# Refining a nanobody against an archaeal UPF0201 protein

The target is the UPF0201 protein DRO33_05315, or possibly one domain of it, from an unclassified member of Candidatus Bathyarchaeota.

Target sequence: MGRARKGGALREVEDLVATPVNPTEDPDKVRRAVENVLFGAEYELRSAGVGQVLVARARGLDALSKLRALIRMERISDAFRAALMSGVEGDRIVFYLNKQAAYVRHLSLSEPSGESPLGPIRFEVRCDDPKALIDWLAPRTV

Starting nanobody, the binder: QVQLQESGGGLVQAGGSLRLSCAASGSKISNLPFGWYRQAPGKQREFVAISSDDITDYAGSVKGRFTISRDNAKNTVYLQMNSLEPEDTAVYYCNVIYRILQYWGQGTQVTVSA

Backbone model:
């Protein structure tokens, strides 16, 4: 059943992911945290004051396949769906993951600031049908 | 609906050790990600340690000195803190992730004197 990974008409999915790399963090571990939730991305480290920002860009539904698998494995589809829906802004979906949880291959939603001591992983997913993307990524289970 | 209660904090001289405990109630926390964070006066809460399954990670400032662990039979997680430094002075909070939500304890004070 490779049917769900295509998402039907969702062929122009673009992912922009960013997370701070603080001076006390290991950049390789920060990259691994992003790699645990994003497949097939191109990475760039950018200077930002005294630290850096890791930027990752990916395309297509396959880039979100690791995230989808974690959502299913942890049985959090309905809760994650609610967060995705609240993050819809026109043709994009914005949400935030806890970076430390991602490093240990677990999902925890984060706020843009405050509750993420080392900064969150920010996802910005662009597509022509955000609701269809959300249905594929975090389907209703009840 | 997990409730967490930290204990084991106190006053210790530099170079000393403390073992913090975090007892969970309301739900079993076995096989859930758990971590420790700390907050010094006037600073934001900062990451100390996290563990899940076969992966464990530490903040660079505590690596080699602190060890995170759990006892599933007691539904309790621990932070063994060795070679304590005055810069480790903070309120320490345990944290558990359950169904995408983070649950926090009330914190326990650790004070390290020079």
């Amino acid at each position: 059943m490779g049917r769900a990974r295509k998402g039907g008409a969702l062929r122009e999915v673009e992912d922009l992911v960013a997370t701070p790399v603080n001076p006390t963090e290991d950049p390789d571990k920060v990259r691994r945290a992003v790699e645990n939730v994003l497949f097939g991305a191109e990475y760039e480290l950018r200077s930002a004051g005294v630290g850096q920002v890791l930027v990752a860009r990916a395309r297509g539904l396959d880039a979100l396949s690791k995230l989808r698998a974690l959502i299913r494995m942890e049985r959090i589809s309905d809760a994650f769906r609610a967060a995705l829906m609240s993050g819809v802004e026109g043709d994009r979906i914005v949400f935030y993951l806890n970076k430390q949880a991602a490093y240990v291959r677990h999902l925890s939603l984060s706020e843009p600031s405050g509750e993420s001591p080392l900064g969150p992983i920010r996802f910005e997913v662009r597509c022509d049908d955000p609701k269809a993307l959300i249905d594929w990524l975090a389907p209703r289970t009840v | 609906q997990v409730q967490l209660q930290e204990s084991g904090g106190g006053l210790v001289q530099a170079g000393g050790s403390l073992r913090l405990s975090c007892a969970a109630s309301g739900s079993k926390i076995s096989n859930l990600p758990f971590g420790w964070y700390r907050q010094a006066p006037g600073k934001q809460r900062e990451f100390v340690a996290i563990s899940s399954d076969d992966i464990t990670d530490y903040a660079g400032s505590v690596k080699g000195r602190f060890t995170i662990s759990r006892d599933n039979a007691k539904n309790t997680v621990y932070l063994q803190m060795n070679s304590l430094e005055p810069e480790d002075t903070a309120v320490y909070y345990c944290n558990v992730i359950y169904r995408i939500l983070q649950y926090w304890g009330q914190g326990t004070q650790v004070t390290v004197s020079a």

The site spans helices and loops, centring on target residues 98 to 109, with Lys29, residues 74 to 80 and the loop from 115 to 118 alongside. Numbering is sequential along each chain and follows no antibody scheme.

All structures here are computed models, and every binding outcome is a prediction drawn from them. Each design is made from, and compared with, the best so far, called the working design.

## Design 1: Ile97 to Leu

Problem: Does editing binder Ile97 to Leu, in CDR3, improve predicted recognition of the target?

Solution: No; predicted recognition is about the same. Isoleucine touches target Ala101 and Ser108, while leucine keeps only Ala101. Binder Ile100 also trades target Ser108 for Ala79. Either hydrophobic shape seems adequate, and Ile97 stays.

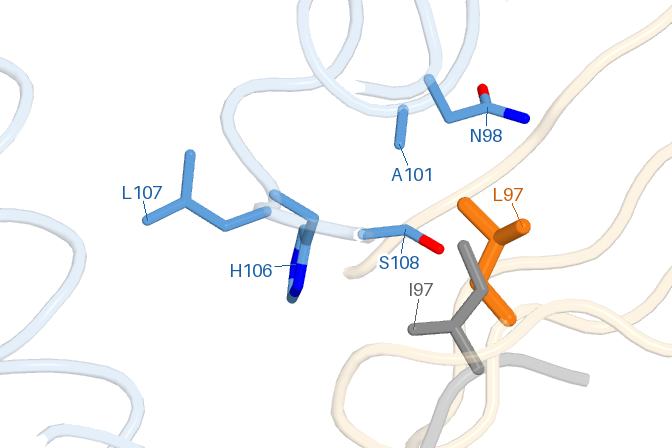
Binder Ile97 (gray) to Leu (orange), with target residues in blue, including Ala101 and Ser108. Dashes in these pictures mark polar contacts in a single prediction; the text counts only contacts that most of the models share.

## Design 2: Asp57 to Leu

Problem: Is editing binder Asp57 to Leu, in CDR2, likely to harm binding?

Solution: No, a large benefit is predicted. Aspartate forms a salt bridge with target Lys29 and rests against Tyr103; leucine packs against both. Binder Ile100 again shifts from target Ser108 to Ala79. Exposed salt bridges often earn little because water competes for the charges, so nonpolar contact with the ring and the lysine's carbon chain may be worth more. Leu57 joins the working design.

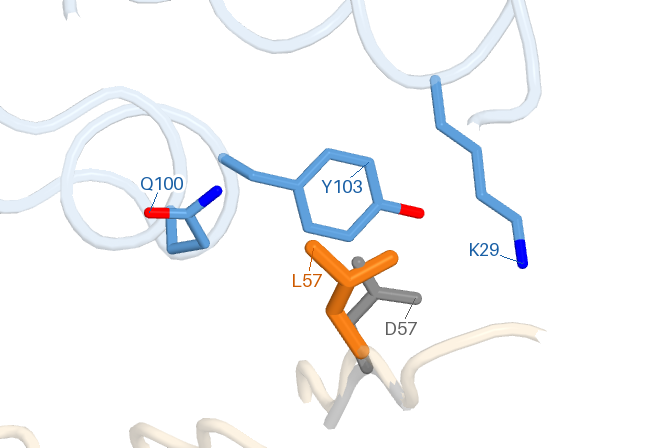
Binder Asp57 to Leu, with target Lys29, Gln100 and Tyr103.

## Design 3: Pro33 to Leu

Problem: Could editing binder Pro33 to Leu, in CDR1, boost the binder's hold on the target?

Solution: No, predicted binding drops sharply. Proline touches target His106, and leucine adds Ala101 and Val104. However, binder Ile97 and Ile50 lose those same two partners, respectively, and binder Ser52 loses a hydrogen bond to target His106. Although binder Ile100 gains target Phe80 and Ser108, the leucine appears to crowd its neighbours. Pro33 stays.

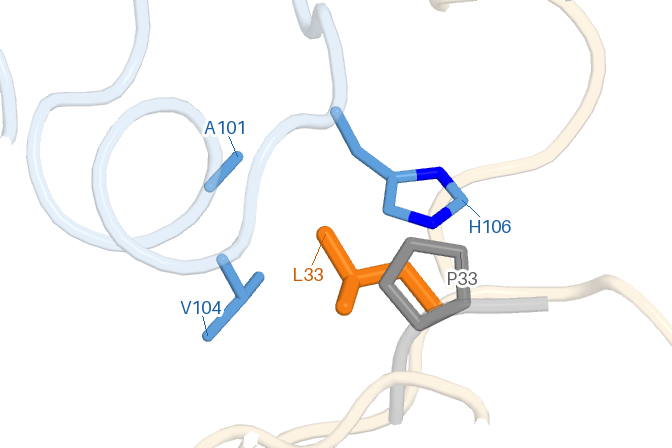
Binder Pro33 to Leu, with target Ala101, Val104 and His106.

## Design 4: Ile55 to Trp

Problem: Does editing binder Ile55 to Trp, in CDR2, make it bind better?

Solution: No, it is predicted to bind far worse. Isoleucine lies against target Tyr103, Val104 and Arg105, whereas tryptophan misses Tyr103. The large, rigid ring may fit this surface poorly. Ile55 stays.

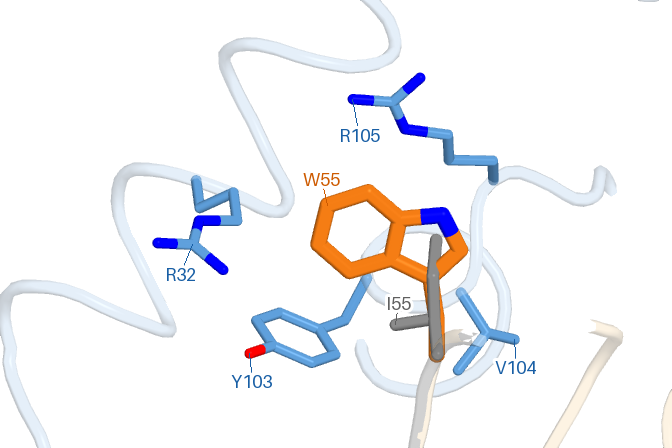
Binder Ile55 to Trp, with target Tyr103, Val104 and Arg105.

## Design 5: Ile55 to Glu

Problem: With binder Ile55 edited to Glu, is predicted binding stronger or weaker?

Solution: Neither; it is about equal. Glutamate keeps target Val104 and forms salt bridges with Arg32 and Arg105, perhaps offsetting lost packing. It too gives up target Tyr103, so that loss alone is unlikely to explain the tryptophan result. Ile55 stays.

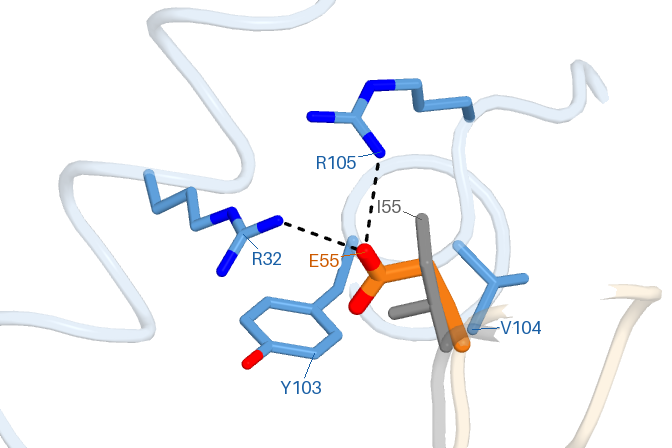
Binder Ile55 to Glu, with target Arg32, Val104 and Arg105.

## Design 6: Gln102 to Met

Problem: Describe the change in predicted affinity from editing binder Gln102 to Met, in CDR3.

Solution: Predicted affinity rises. Glutamine touches and hydrogen-bonds to target Glu115; methionine instead lies against Asn98. Binder Ile100 also exchanges target Ala79 for Phe80 and Ser108. A flexible, nonpolar side chain may settle better here, being cheaper to remove from water. Met102 is carried forward.

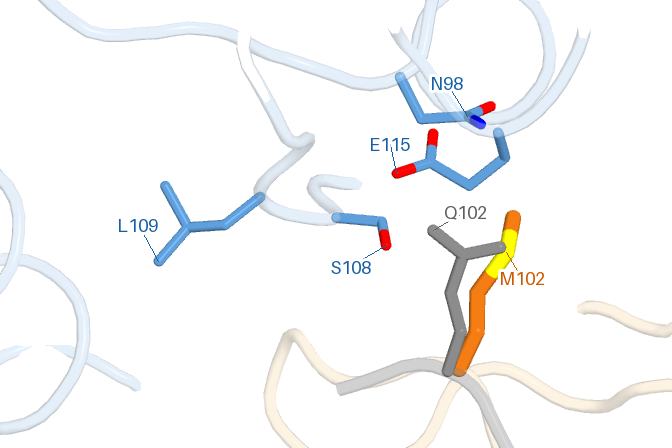
Binder Gln102 to Met, with target Asn98 and Glu115.

## Design 7: Ile100 to Leu

Problem: Does editing binder Ile100 to Leu, in CDR3, improve predicted recognition?

Solution: Yes, predicted recognition improves. Isoleucine contacts target Ile76, Phe80, Ser108 and Leu109, with a backbone-to-backbone hydrogen bond to Leu109. Leucine preserves all of this and also reaches target Ala79 and Leu107. Branching farther from the backbone probably lets it fill this largely hydrophobic pocket more fully. Leu100 joins the working design.

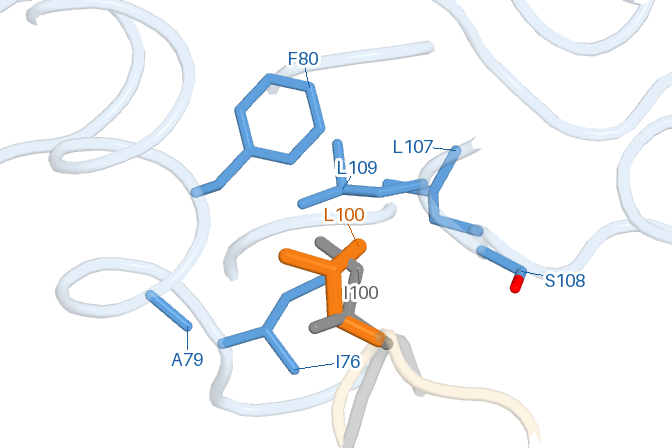
Binder Ile100 to Leu, with target Ile76, Ala79, Phe80, Leu107 and Leu109.

## Design 8: Arg99 to Lys

Problem: Is editing binder Arg99 to Lys, in CDR3, likely to harm binding?

Solution: No, it is predicted to be neutral. Both side chains hydrogen-bond to the backbone of target Arg75. Lysine adds contact with target Ile76 but brings its positive charge near that of Arg75, and these effects may cancel. Arg99 stays.

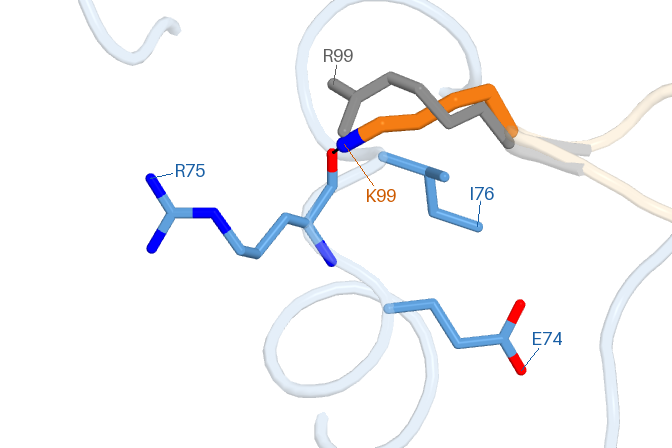
Binder Arg99 to Lys, with target Arg75 and Ile76.

## Design 9: Ile55 to Gln

Problem: Could editing binder Ile55 to Gln strengthen binding?

Solution: No, predicted binding stays level. Glutamine retains target Tyr103 but lets go of Val104 and Arg105. The position seems to tolerate different contacts, provided the side chain is not too bulky. Ile55 stays.

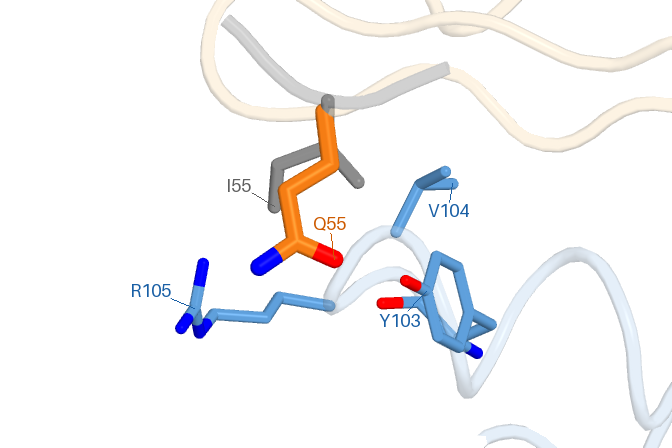
Binder Ile55 to Gln, with target Tyr103, Val104 and Arg105.

## Design 10: Pro33 to Leu

Problem: With Met102 and Leu100 now in the binder, does editing its Pro33 to Leu make it bind better?

Solution: No, predicted binding is again far worse. Leucine once more extends beyond target His106 to Ala101 and Val104, while binder Met102 picks up target Glu115. In both attempts binder Ile97 loses target Ala101, which suggests crowding, though losing proline's backbone rigidity could also matter. Pro33 stays.

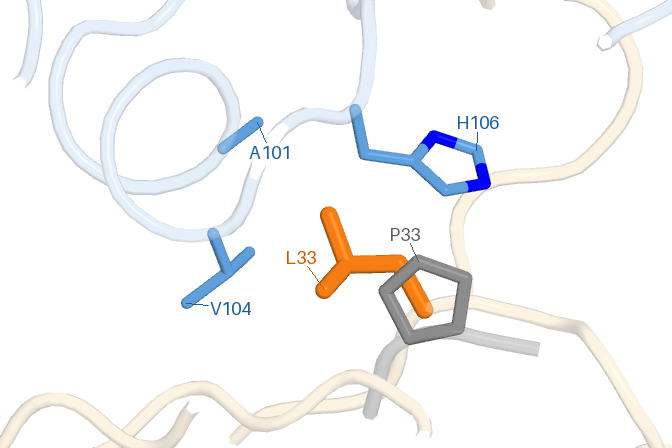
Binder Pro33 to Leu, with target Ala101, Val104 and His106.

## Design 11: Arg99 to Ser

Problem: With binder Arg99 edited to Ser, is predicted binding stronger or weaker?

Solution: Neither; it is much the same. Serine drops the hydrogen bond to the backbone of target Arg75 and only grazes Ile76. That bond apparently contributes little. Arg99 stays.

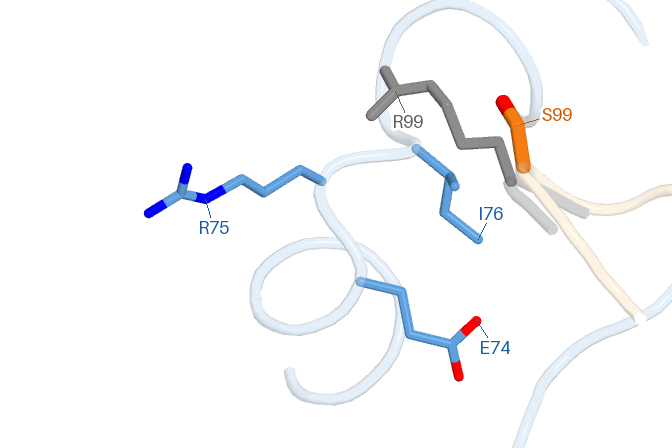
Binder Arg99 to Ser, with target Arg75 and Ile76.

## Design 12: Ser52 to Val

Problem: How does predicted affinity change on editing binder Ser52 to Val, in CDR2?

Solution: Predicted affinity falls. Serine touches target Val104 and hydrogen-bonds to His106; valine contacts both but cannot make that bond. Elsewhere, binder Tyr37 gains target Ser116, and binder Met102 and Trp104 gain target Glu115. The lost bond or valine's branched shape could be responsible. Ser52 stays.

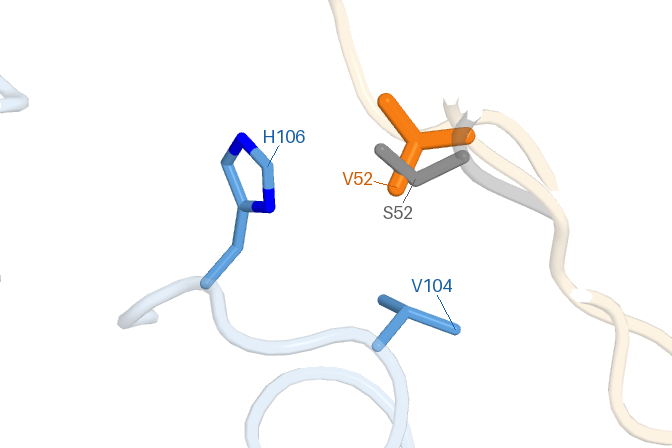
Binder Ser52 to Val, with target Val104 and His106.

## Design 13: Ser52 to Leu

Problem: Does editing binder Ser52 to Leu improve predicted recognition?

Solution: No; predicted recognition is essentially unaffected. Like valine, leucine touches target Val104 and His106 without the hydrogen bond. These contacts do not explain the difference, but valine's branch next to the backbone may be harder to accommodate. Ser52 stays.

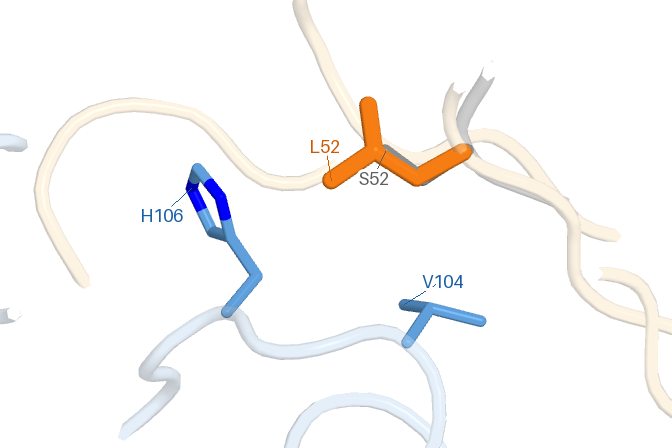
Binder Ser52 to Leu, with target Val104 and His106.

## Design 14: Leu57 to Phe

Problem: Is editing binder Leu57 to Phe likely to harm binding?

Solution: Yes, the predicted harm is large. In the current working design, leucine sits against target Gln100 and Tyr103; phenylalanine keeps Tyr103 but swaps Gln100 for Lys29. Binder Tyr37 moves from target Glu115 to Pro117, binder Gln44 loses target Pro117, and binder Leu100 gains a backbone hydrogen bond with target Ser108. These distant shifts suggest that the ring disturbs how the nanobody sits. Leu57 stays.

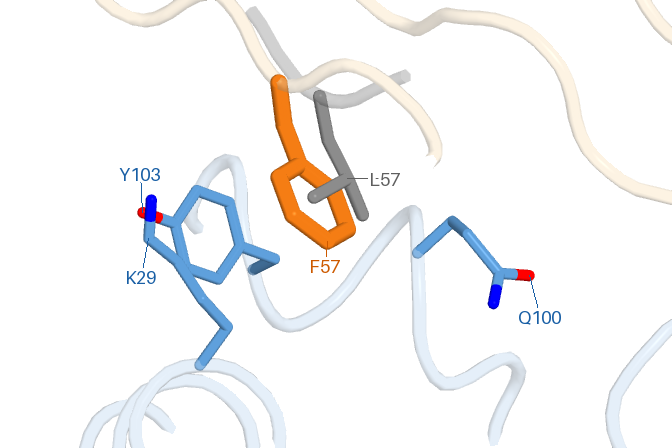
Binder Leu57 to Phe, with target Lys29, Gln100 and Tyr103.

## Design 15: Ser52 to Met

Problem: Could editing binder Ser52 to Met boost binding?

Solution: No, predicted binding holds steady. Methionine touches only target Val104, further suggesting that serine's hydrogen bond to target His106 is dispensable. Ser52 stays.

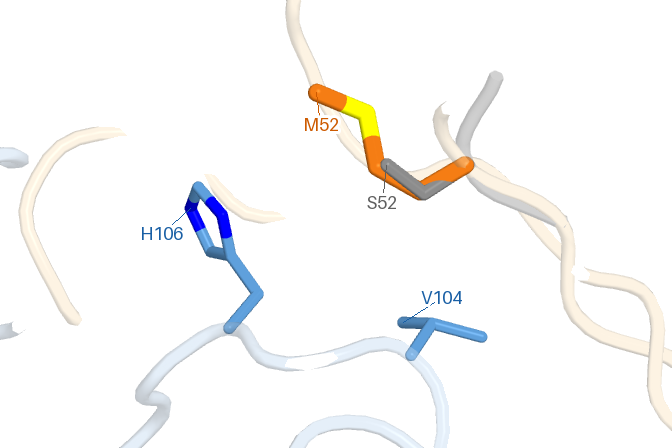
Binder Ser52 to Met, with target Val104 and His106.

## What this target wants

The best design overall is Design 7, which combines the binder edits Asp57 to Leu, Gln102 to Met and Ile100 to Leu. It is predicted to bind far better than the starting nanobody, with a confidently modelled interface.

Final sequence: QVQLQESGGGLVQAGGSLRLSCAASGSKISNLPFGWYRQAPGKQREFVAISSDDITLYAGSVKGRFTISRDNAKNTVYLQMNSLEPEDTAVYYCNVIYRLLMYWGQGTQVTVSA

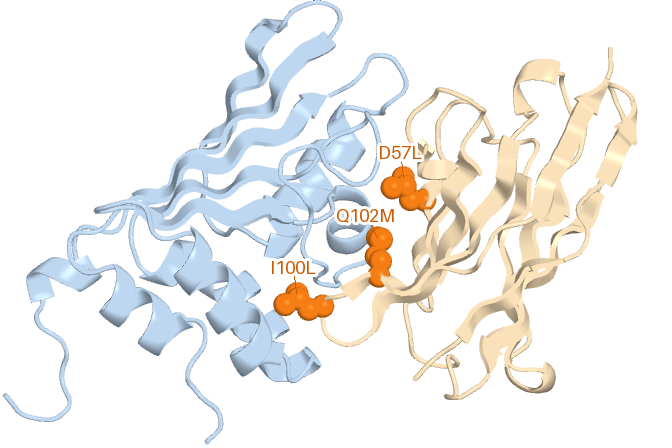
The final complex, with the target pale blue, the binder pale orange and the side chains that differ from the start as orange spheres.

The predictions favor medium-sized, nonpolar side chains at three binder positions: leucine at 57 against target Gln100 and Tyr103, leucine at 100 in the pocket around target Ile76, Phe80 and Leu109, and methionine at 102 beside target Asn98. Binder Phe47 and Ile50, never varied, add packing around target Gln100, and binder Pro33 is best kept against target His106.

Other binder positions appear more forgiving: 55 accepts Ile, Glu or Gln; 52 accepts Ser, Leu or Met; 97 accepts Ile or Leu; and 99 accepts Arg, Lys or Ser. The predictions argue against tryptophan at binder position 55, phenylalanine at 57, leucine at 33 and valine at 52. They favor a close hydrophobic fit over added bulk, even when that fit costs a salt bridge or a side-chain hydrogen bond.